Researcher: The target is LP1G.18 from Lysinibacillus: MILVINEKESAVLALHLAIMRKSYKKLIKRDYKARRDVLMQSYDYLLEMVKEAVESENEVNEVHLDELDREVLCAVLSSYVDKLGEIDLNEEMIEQLQTMKELELRCKELMQCEHETA

The starting nanobody, numbered sequentially along its chain, is: QVQLQESGGGLVQAGGSLRLSCAASGSPVSNLDVGWYRQAPGKEREFVAGIFFGDTTYYADSVKGRFTISRDNAKNTVYLQMNSLKPEDTAVYYCAVGTPDSDGPYFLDEAYYNYWGQGTQVTVSS

Modelled complex:
């Protein structure tokens, strides 16, 4: 599966994946070690690919996702959108939140398509 | 535990430059999220700049283009290079770190950072 992201989306994702990394590790502490290791490999793959997209300076980049990558991305986006909705934000962060909400919706649609029965 | 020591503050004329240092002990700075905050007299403490996993950086609007945060892993130190200083930059500057155990949901929330330095005074005269 391919997530298509523009320059702005890449910058917003790279920043927040870097920031939320420790929160995500804390969130998954309830899982057993083998699952935690696989989840973190997926998380760090996402962060690395999105950082490469930022460094490329392309207007549009393609990020290849497997099923686990989509699960991790959607969990991070949902958690971040919820937490930002609980605090006062400046104008720049309001724009970043809107970008994250759009990405969250796109990520959820991809998951729904994969779980949809014909 | 992480301990932090700021240095490099002082008196400087408007338009001048200073470089603040935050020396960490107890953990490699490469594993830490590091923020700089400042507090002017009678004002609330405010976020200035941060450096996060993979050397991702973020700056408050008031300092963008003038301040640069960086990390030297060999010296276990984070720097804040402050150029084109203005009288409104006058404050006590604190470095702060967020470890995996911190509870803050967001890097602009002070609760994100669970260890703080003592602060270093920066005074910018007109």
């Amino acid at each position: 599966m391919i997530l298509v992201i523009n320059e702005k989306e890449s910058a917003v994702l790279a920043l927040h994946l870097a920031i939320m990394r420790k929160s995500y590790k804390k969130l998954i502490k309830r899982d057993y070690k083998a699952r935690r290791d696989v989840l973190m490999q997926s998380y760090d793959y996402l962060l690395e690919m999105v950082k490469e997209a930022v460094e490329s300076e392309n207007e549009v980049n393609e990020v290849h996702l497997d099923e686990l990558d989509r699960e991790v991305l959607c969990a991070v986006l949902s958690s971040y959108v919820d937490k930002l909705g609980e605090i006062d934000l400046n104008e720049e962060m309001i724009e970043q939140l809107q970008t994250m909400k759009e990405l969250e919706l796109r990520c959820k649609e991809l998951m729904q398509c994969e779980h949809e029965t014909a | 535990q992480v301990q932090l020591q700021e240095s490099g503050g002082g008196l400087v004329q408007a338009g001048g430059s200073l470089r603040l240092s935050c020396a960490a002990s107890g953990s490699p700075v490469s594993n830490l999220d590091v923020g700089w905050y400042r507090q002017a007299p009678g004002k609330e403490r405010e976020f200035v700049a941060g450096i996060f996993f993979g050397d991702t950086t973020y700056y408050a609007d008031s300092v963008k283009g003038r301040f640069t945060i960086s990390r030297d892993n060999a010296k276990n130190t984070v720097y804040l290079q402050m150029n084109s200083l203005k009288p409104e930059d006058t404050a006590v500057y604190y470095c702060a770190v967020g470890t995996p155990d911190s509870d803050g949901p967001y890097f602009l929330d002070e609760a994100y950072y669970n260890y703080w330095g003592q602060g270093t005074q920066v005074t910018v005269s007109s």

Modeller: All structures and changes in binding here are predictions, not measurements.

Researcher: What does Val29Ile/Thr56Ile do to the nanobody?

Modeller: It comes out far ahead in the prediction and becomes the working design. In CDR2, Thr56 touches the target's Leu15 and Ala18; isoleucine keeps both and adds Ala14 and Lys51, plausibly suiting this largely nonpolar helical surface. Position 29, in CDR1, makes no lasting contact either way, though the two mutations' effects cannot be separated.

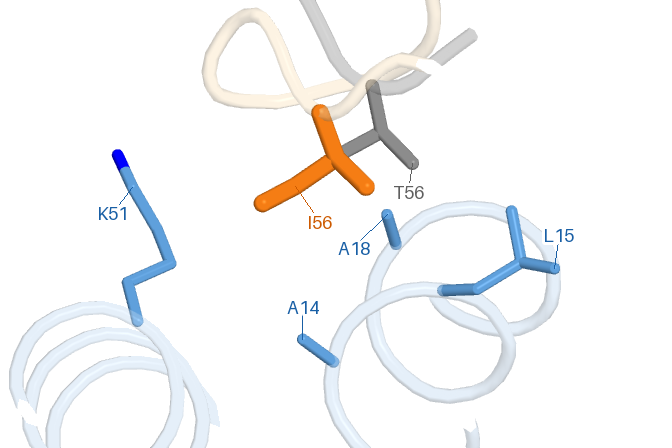
Thr56Ile beside the target's Ala14, Leu15, Ala18 and Lys51, with the old side chain gray, the new one orange and target residues blue. Throughout, dashed lines are the polar contacts of just the one model drawn; the text counts only contacts that most of the models share.

Researcher: What about Ile56Thr/Phe107Tyr?

Modeller: That falls far behind in the prediction. Threonine retains only the target's Ala18. In CDR3, Tyr107 keeps phenylalanine's contacts with the target's Leu15 and Ile19 and adds a hydrogen bond to Gln96. But the binder shifts, and its Thr99 and Ser102 lose hydrogen bonds to the target's Lys22.

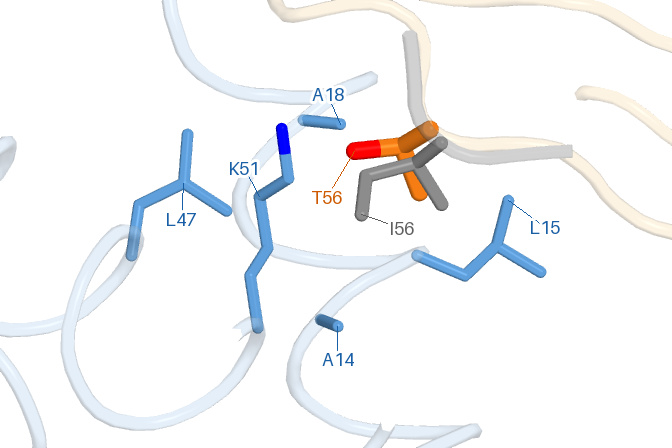
Ile56Thr with the target's Ala14, Leu15, Ala18, Leu47 and Lys51.

Researcher: And Phe107Ile alone?

Modeller: The prediction puts it far behind. Isoleucine still touches the target's Leu15 and Ile19, but neighbouring contacts rearrange, and the binder's Ser102 loses its hydrogen bond to the target's Lys22. I infer that the flat ring supports the loop in a way a branched side chain cannot.

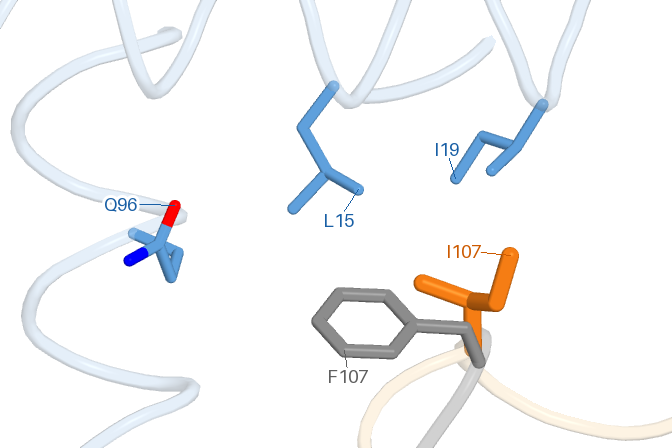
Phe107Ile with the target's Leu15, Ile19 and Gln96.

Researcher: How does Tyr106Asp fare?

Modeller: It comes out behind in the prediction. This CDR3 tyrosine rests against the target's Leu84, Ile87 and Met93. Aspartate exchanges those contacts for hydrogen bonds to the target's His16 and Tyr80, which probably do not repay the lost packing and the cost of partly burying a charge.

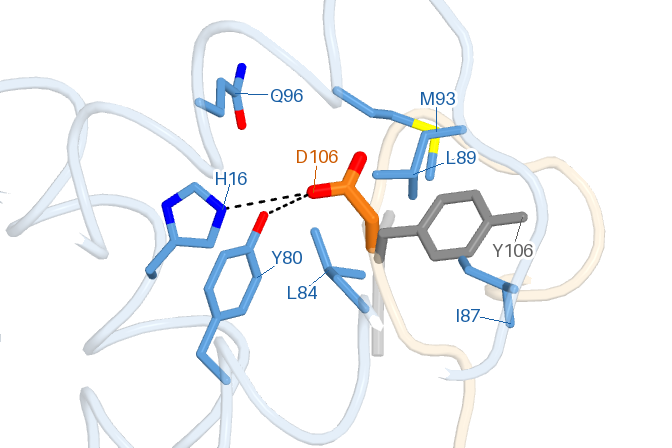
Tyr106Asp with target residues including His16, Tyr80, Leu84, Ile87 and Met93.

Researcher: What happens with Gly54Tyr/Thr99Asp?

Modeller: This mutant lands far behind in the prediction. Tyr54, in CDR2, keeps glycine's backbone hydrogen bond to the target's Lys51 and adds contact with Leu47, Glu48 and Lys51. In CDR3, Asp99 only grazes the target's Lys22, despite its opposite charge, and threonine's backbone bond to that lysine disappears. So does the bond from the binder's Ser102. Either mutation could be responsible.

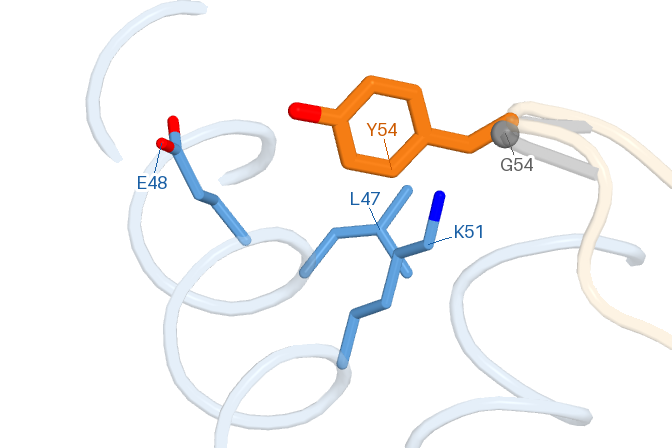
Gly54Tyr with the target's Leu47, Glu48 and Lys51.

Researcher: And Gly54Pro/Gly104Asp?

Modeller: Far behind in the prediction, with no reliable bound arrangement to inspect. Beforehand, Gly54 bonds to the target's Lys51, while Gly104 in CDR3 has no persistent contact. Glycine allows backbone shapes that other residues, especially proline, resist, so a loop may be distorted, but that is conjecture.

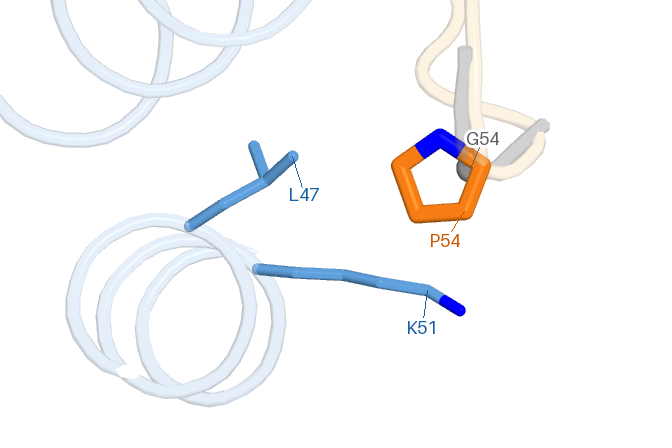
Gly54Pro with the target's Leu47 and Lys51.

Researcher: Where does Pro105Ile/Tyr106Asn land?

Modeller: Ahead in the prediction, so both mutations enter the working design. In CDR3, Ile105 keeps proline's contact with the target's Lys83 and adds Leu84. Asn106 gives up the target's Ile87 and Met93 but retains Leu84, touches Ile19 and hydrogen-bonds to Tyr80. The binder's Asp101 and Tyr112 also gain backbone bonds to the target's Lys26 and Lys22, respectively. A neutral amide may suit this site better than charged aspartate, though Ile105 could account for the gain.

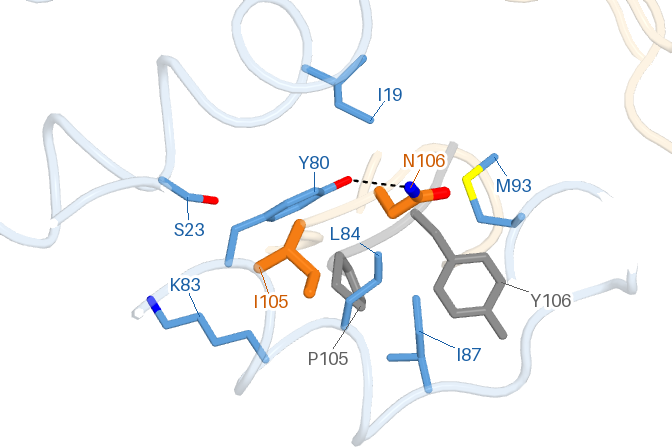
Pro105Ile and Tyr106Asn with target residues including Ile19, Tyr80, Lys83 and Leu84.

Researcher: What does Phe53Tyr/Tyr58Arg give?

Modeller: A mutant that trails far behind in the prediction. Both positions are in CDR2. Tyr53 keeps the ring's contacts with the target's Arg21 and Leu47 and adds Ala18. Arg58 still touches the target's Leu15 but loses tyrosine's hydrogen bonds to Glu92 and Gln96, forming no salt bridge in return. Those lost bonds are a plausible cause.

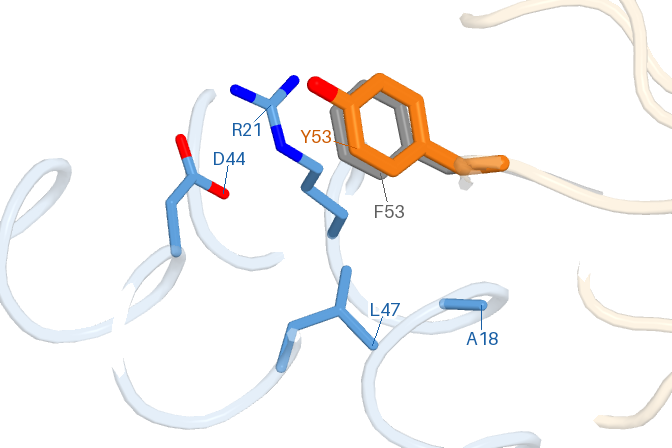
Phe53Tyr with the target's Ala18, Arg21, Asp44 and Leu47.

Researcher: And Ser102Asn?

Modeller: It comes out about level in the prediction, and serine stays. Ser102 hydrogen-bonds to the target's Lys22 and, through its backbone, Lys26; asparagine merely brushes Lys22. New contacts from the binder's Tyr58, Ile105 and Leu108 may offset this and other losses.

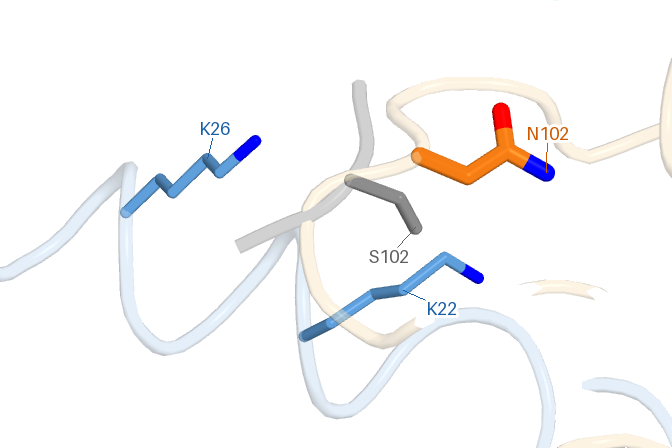
Ser102Asn with the target's Lys22 and Lys26.

Researcher: How about Leu108Val?

Modeller: Again the prediction is roughly level, so leucine remains. Both side chains at this CDR3 position touch the target's Met93, suggesting that a smaller hydrophobic residue suffices.

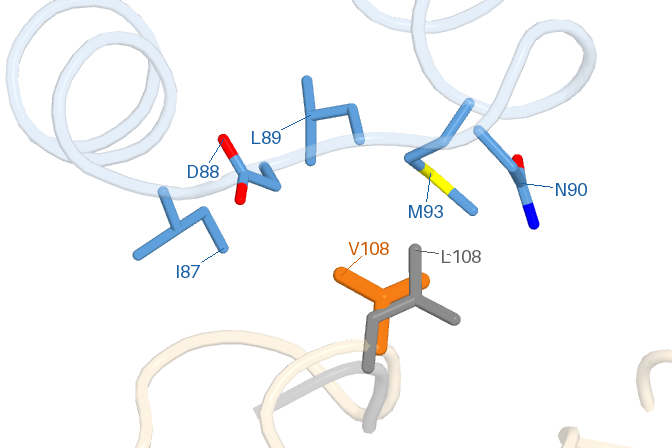
Leu108Val with the target's Ile87, Asp88, Leu89, Asn90 and Met93.

Researcher: What comes of Ser102Arg/Phe107Val?

Modeller: It drops far behind in the prediction. Arg102 loses serine's bonds to the target's Lys22 and Lys26, whose positive charges may repel it. Val107 holds only the target's Ile19, where phenylalanine also reaches Leu15 and Met93. The salt bridge from the binder's Asp33 to the target's Lys22 goes too. Both mutations could contribute.

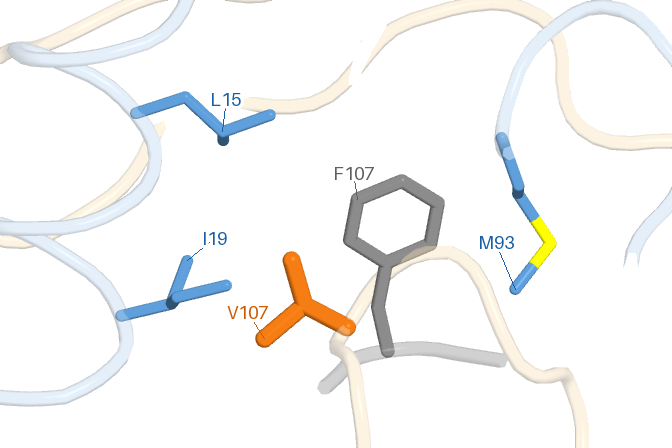
Phe107Val with the target's Leu15, Ile19 and Met93.

Researcher: And Tyr112Ala?

Modeller: The prediction leaves it far behind. This CDR3 tyrosine lies against the target's Ile19 and Lys22, hydrogen-bonding to Ile19's backbone and, through its own backbone, to Lys22. Alanine maintains none of this, and the binder's Asp101 and Ser102 lose backbone bonds to the target's Lys26. The side chain seems to brace the loop.

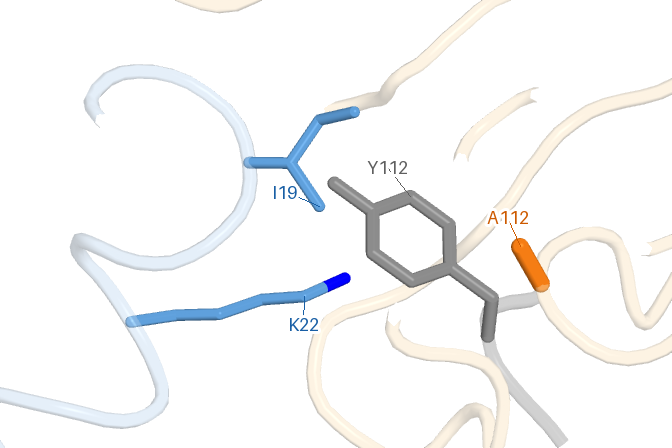
Tyr112Ala with the target's Ile19 and Lys22.

Researcher: How does Ile56Val/Tyr58Lys compare?

Modeller: It comes out far behind in the prediction. The shorter Val56 no longer reaches the target's Ala14. Lys58 keeps the Leu15 contact and forms a salt bridge with the target's Glu92, replacing tyrosine's hydrogen bonds to Glu92 and Gln96. That exposed charge pair apparently cannot offset the losses, which include the binder's Asp33 bridge to the target's Lys22.

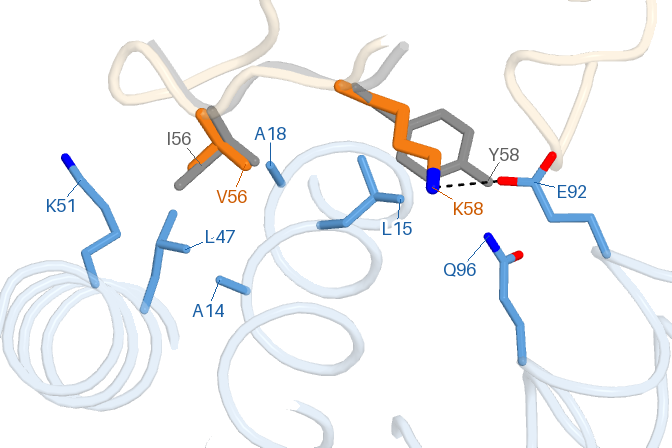
Ile56Val and Tyr58Lys with target residues including Ala14, Leu15, Glu92 and Gln96.

Researcher: What about Phe53Tyr/Asn106Tyr?

Modeller: This pair is behind in the prediction. Tyr53 again adds the target's Ala18. Tyr106 trades asparagine's hydrogen bond to the target's Tyr80 for one to Gln96 and spreads across His16, Ile19, Tyr80, Leu84 and Met93. Meanwhile, the binder's Ser102 loses its bond to the target's Lys22, and Asp103 its salt bridge to Lys26. The ring may displace the loop, although Tyr53 could also be at fault.

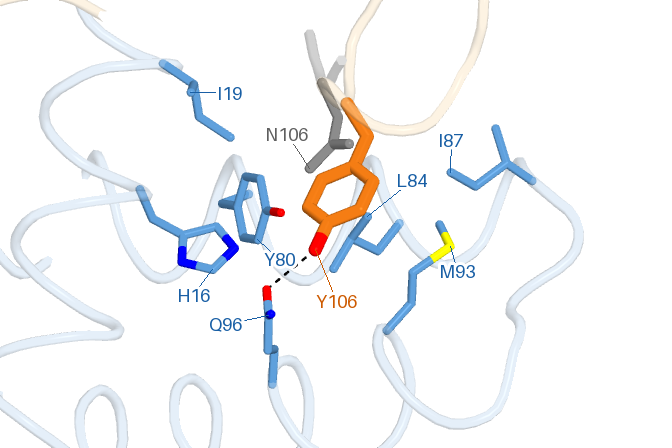
Asn106Tyr with target residues including His16, Ile19, Tyr80, Leu84, Met93 and Gln96.

Researcher: And Tyr58Phe/Ile105Arg?

Modeller: Far behind in the prediction. Without a hydroxyl, Phe58 keeps the target's Leu15 but cannot bond to Glu92 or Gln96. Arg105 skims the target's Ile19, Tyr80 and Leu84, where isoleucine nestles against Lys83 and Leu84. The binder's Ser102 loses both its bonds, and Asp103 switches from the target's Lys26 to Lys83. A positive charge may fit poorly here, though neither mutation is isolated.

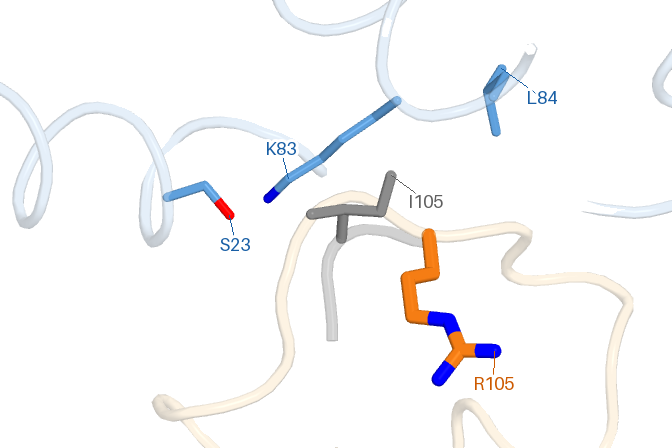
Ile105Arg with the target's Ser23, Lys83 and Leu84.

Researcher: What does Tyr112Phe do?

Modeller: It comes out ahead in the prediction and becomes the working design. Phenylalanine loses the hydrogen bond to the backbone of the target's Ile19 but keeps the packing against Ile19 and Lys22 and the backbone bond to Lys22. The binder's Ile105 gains the target's Tyr80, while Ile56 loses Leu15. Set beside alanine, this suggests that the ring is what matters; the contacts do not fully explain why removing the hydroxyl helps.

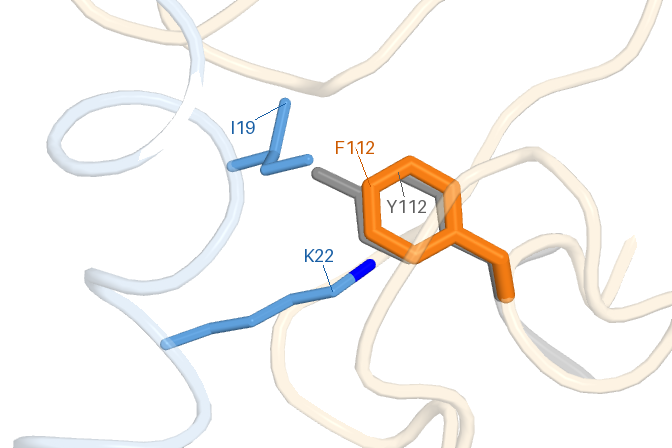
Tyr112Phe with the target's Ile19 and Lys22.

Researcher: Which design is best overall?

Modeller: The one carrying Val29Ile/Thr56Ile/Pro105Ile/Tyr106Asn/Tyr112Phe, which comes out far ahead of the start in the prediction, with a confidently modelled interface.

Its sequence is: QVQLQESGGGLVQAGGSLRLSCAASGSPISNLDVGWYRQAPGKEREFVAGIFFGDITYYADSVKGRFTISRDNAKNTVYLQMNSLKPEDTAVYYCAVGTPDSDGINFLDEAFYNYWGQGTQVTVSS

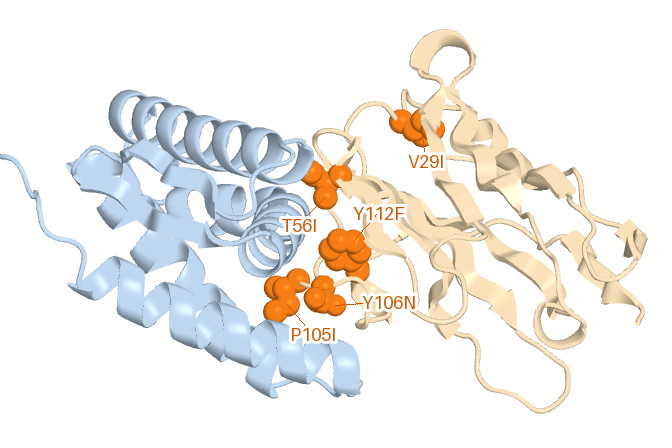
The final complex, with the target pale blue, the binder pale orange and side chains that differ from the start as orange spheres.

Researcher: What does this target want from a binder?

Modeller: The predictions favor hydrophobic cover for the target's Leu15, Ile19 and Met93, supplied by the binder's Phe52, Phe107 and Phe112, with leucine or valine at 108. They also favor Ile56 against the target's Ala14 and Ala18, and Ile105 with Asn106 against its Tyr80 and Leu84, though those residues arrive in paired mutations.

Around this core, the favored design keeps Tyr58 bonded to the target's Glu92 and Gln96, Gly54 bonded to Lys51, and Asp33, Ser102 and Asp103 engaging Lys22 and Lys26.

The predictions argue against replacing the rings at binder positions 107 and 112 with smaller aliphatic side chains, and against aspartate at 106. With less certainty, they disfavor positive charges at 58, 102 and 105 and replacing the loop glycines. An added contact counts for little when the surrounding ones come apart.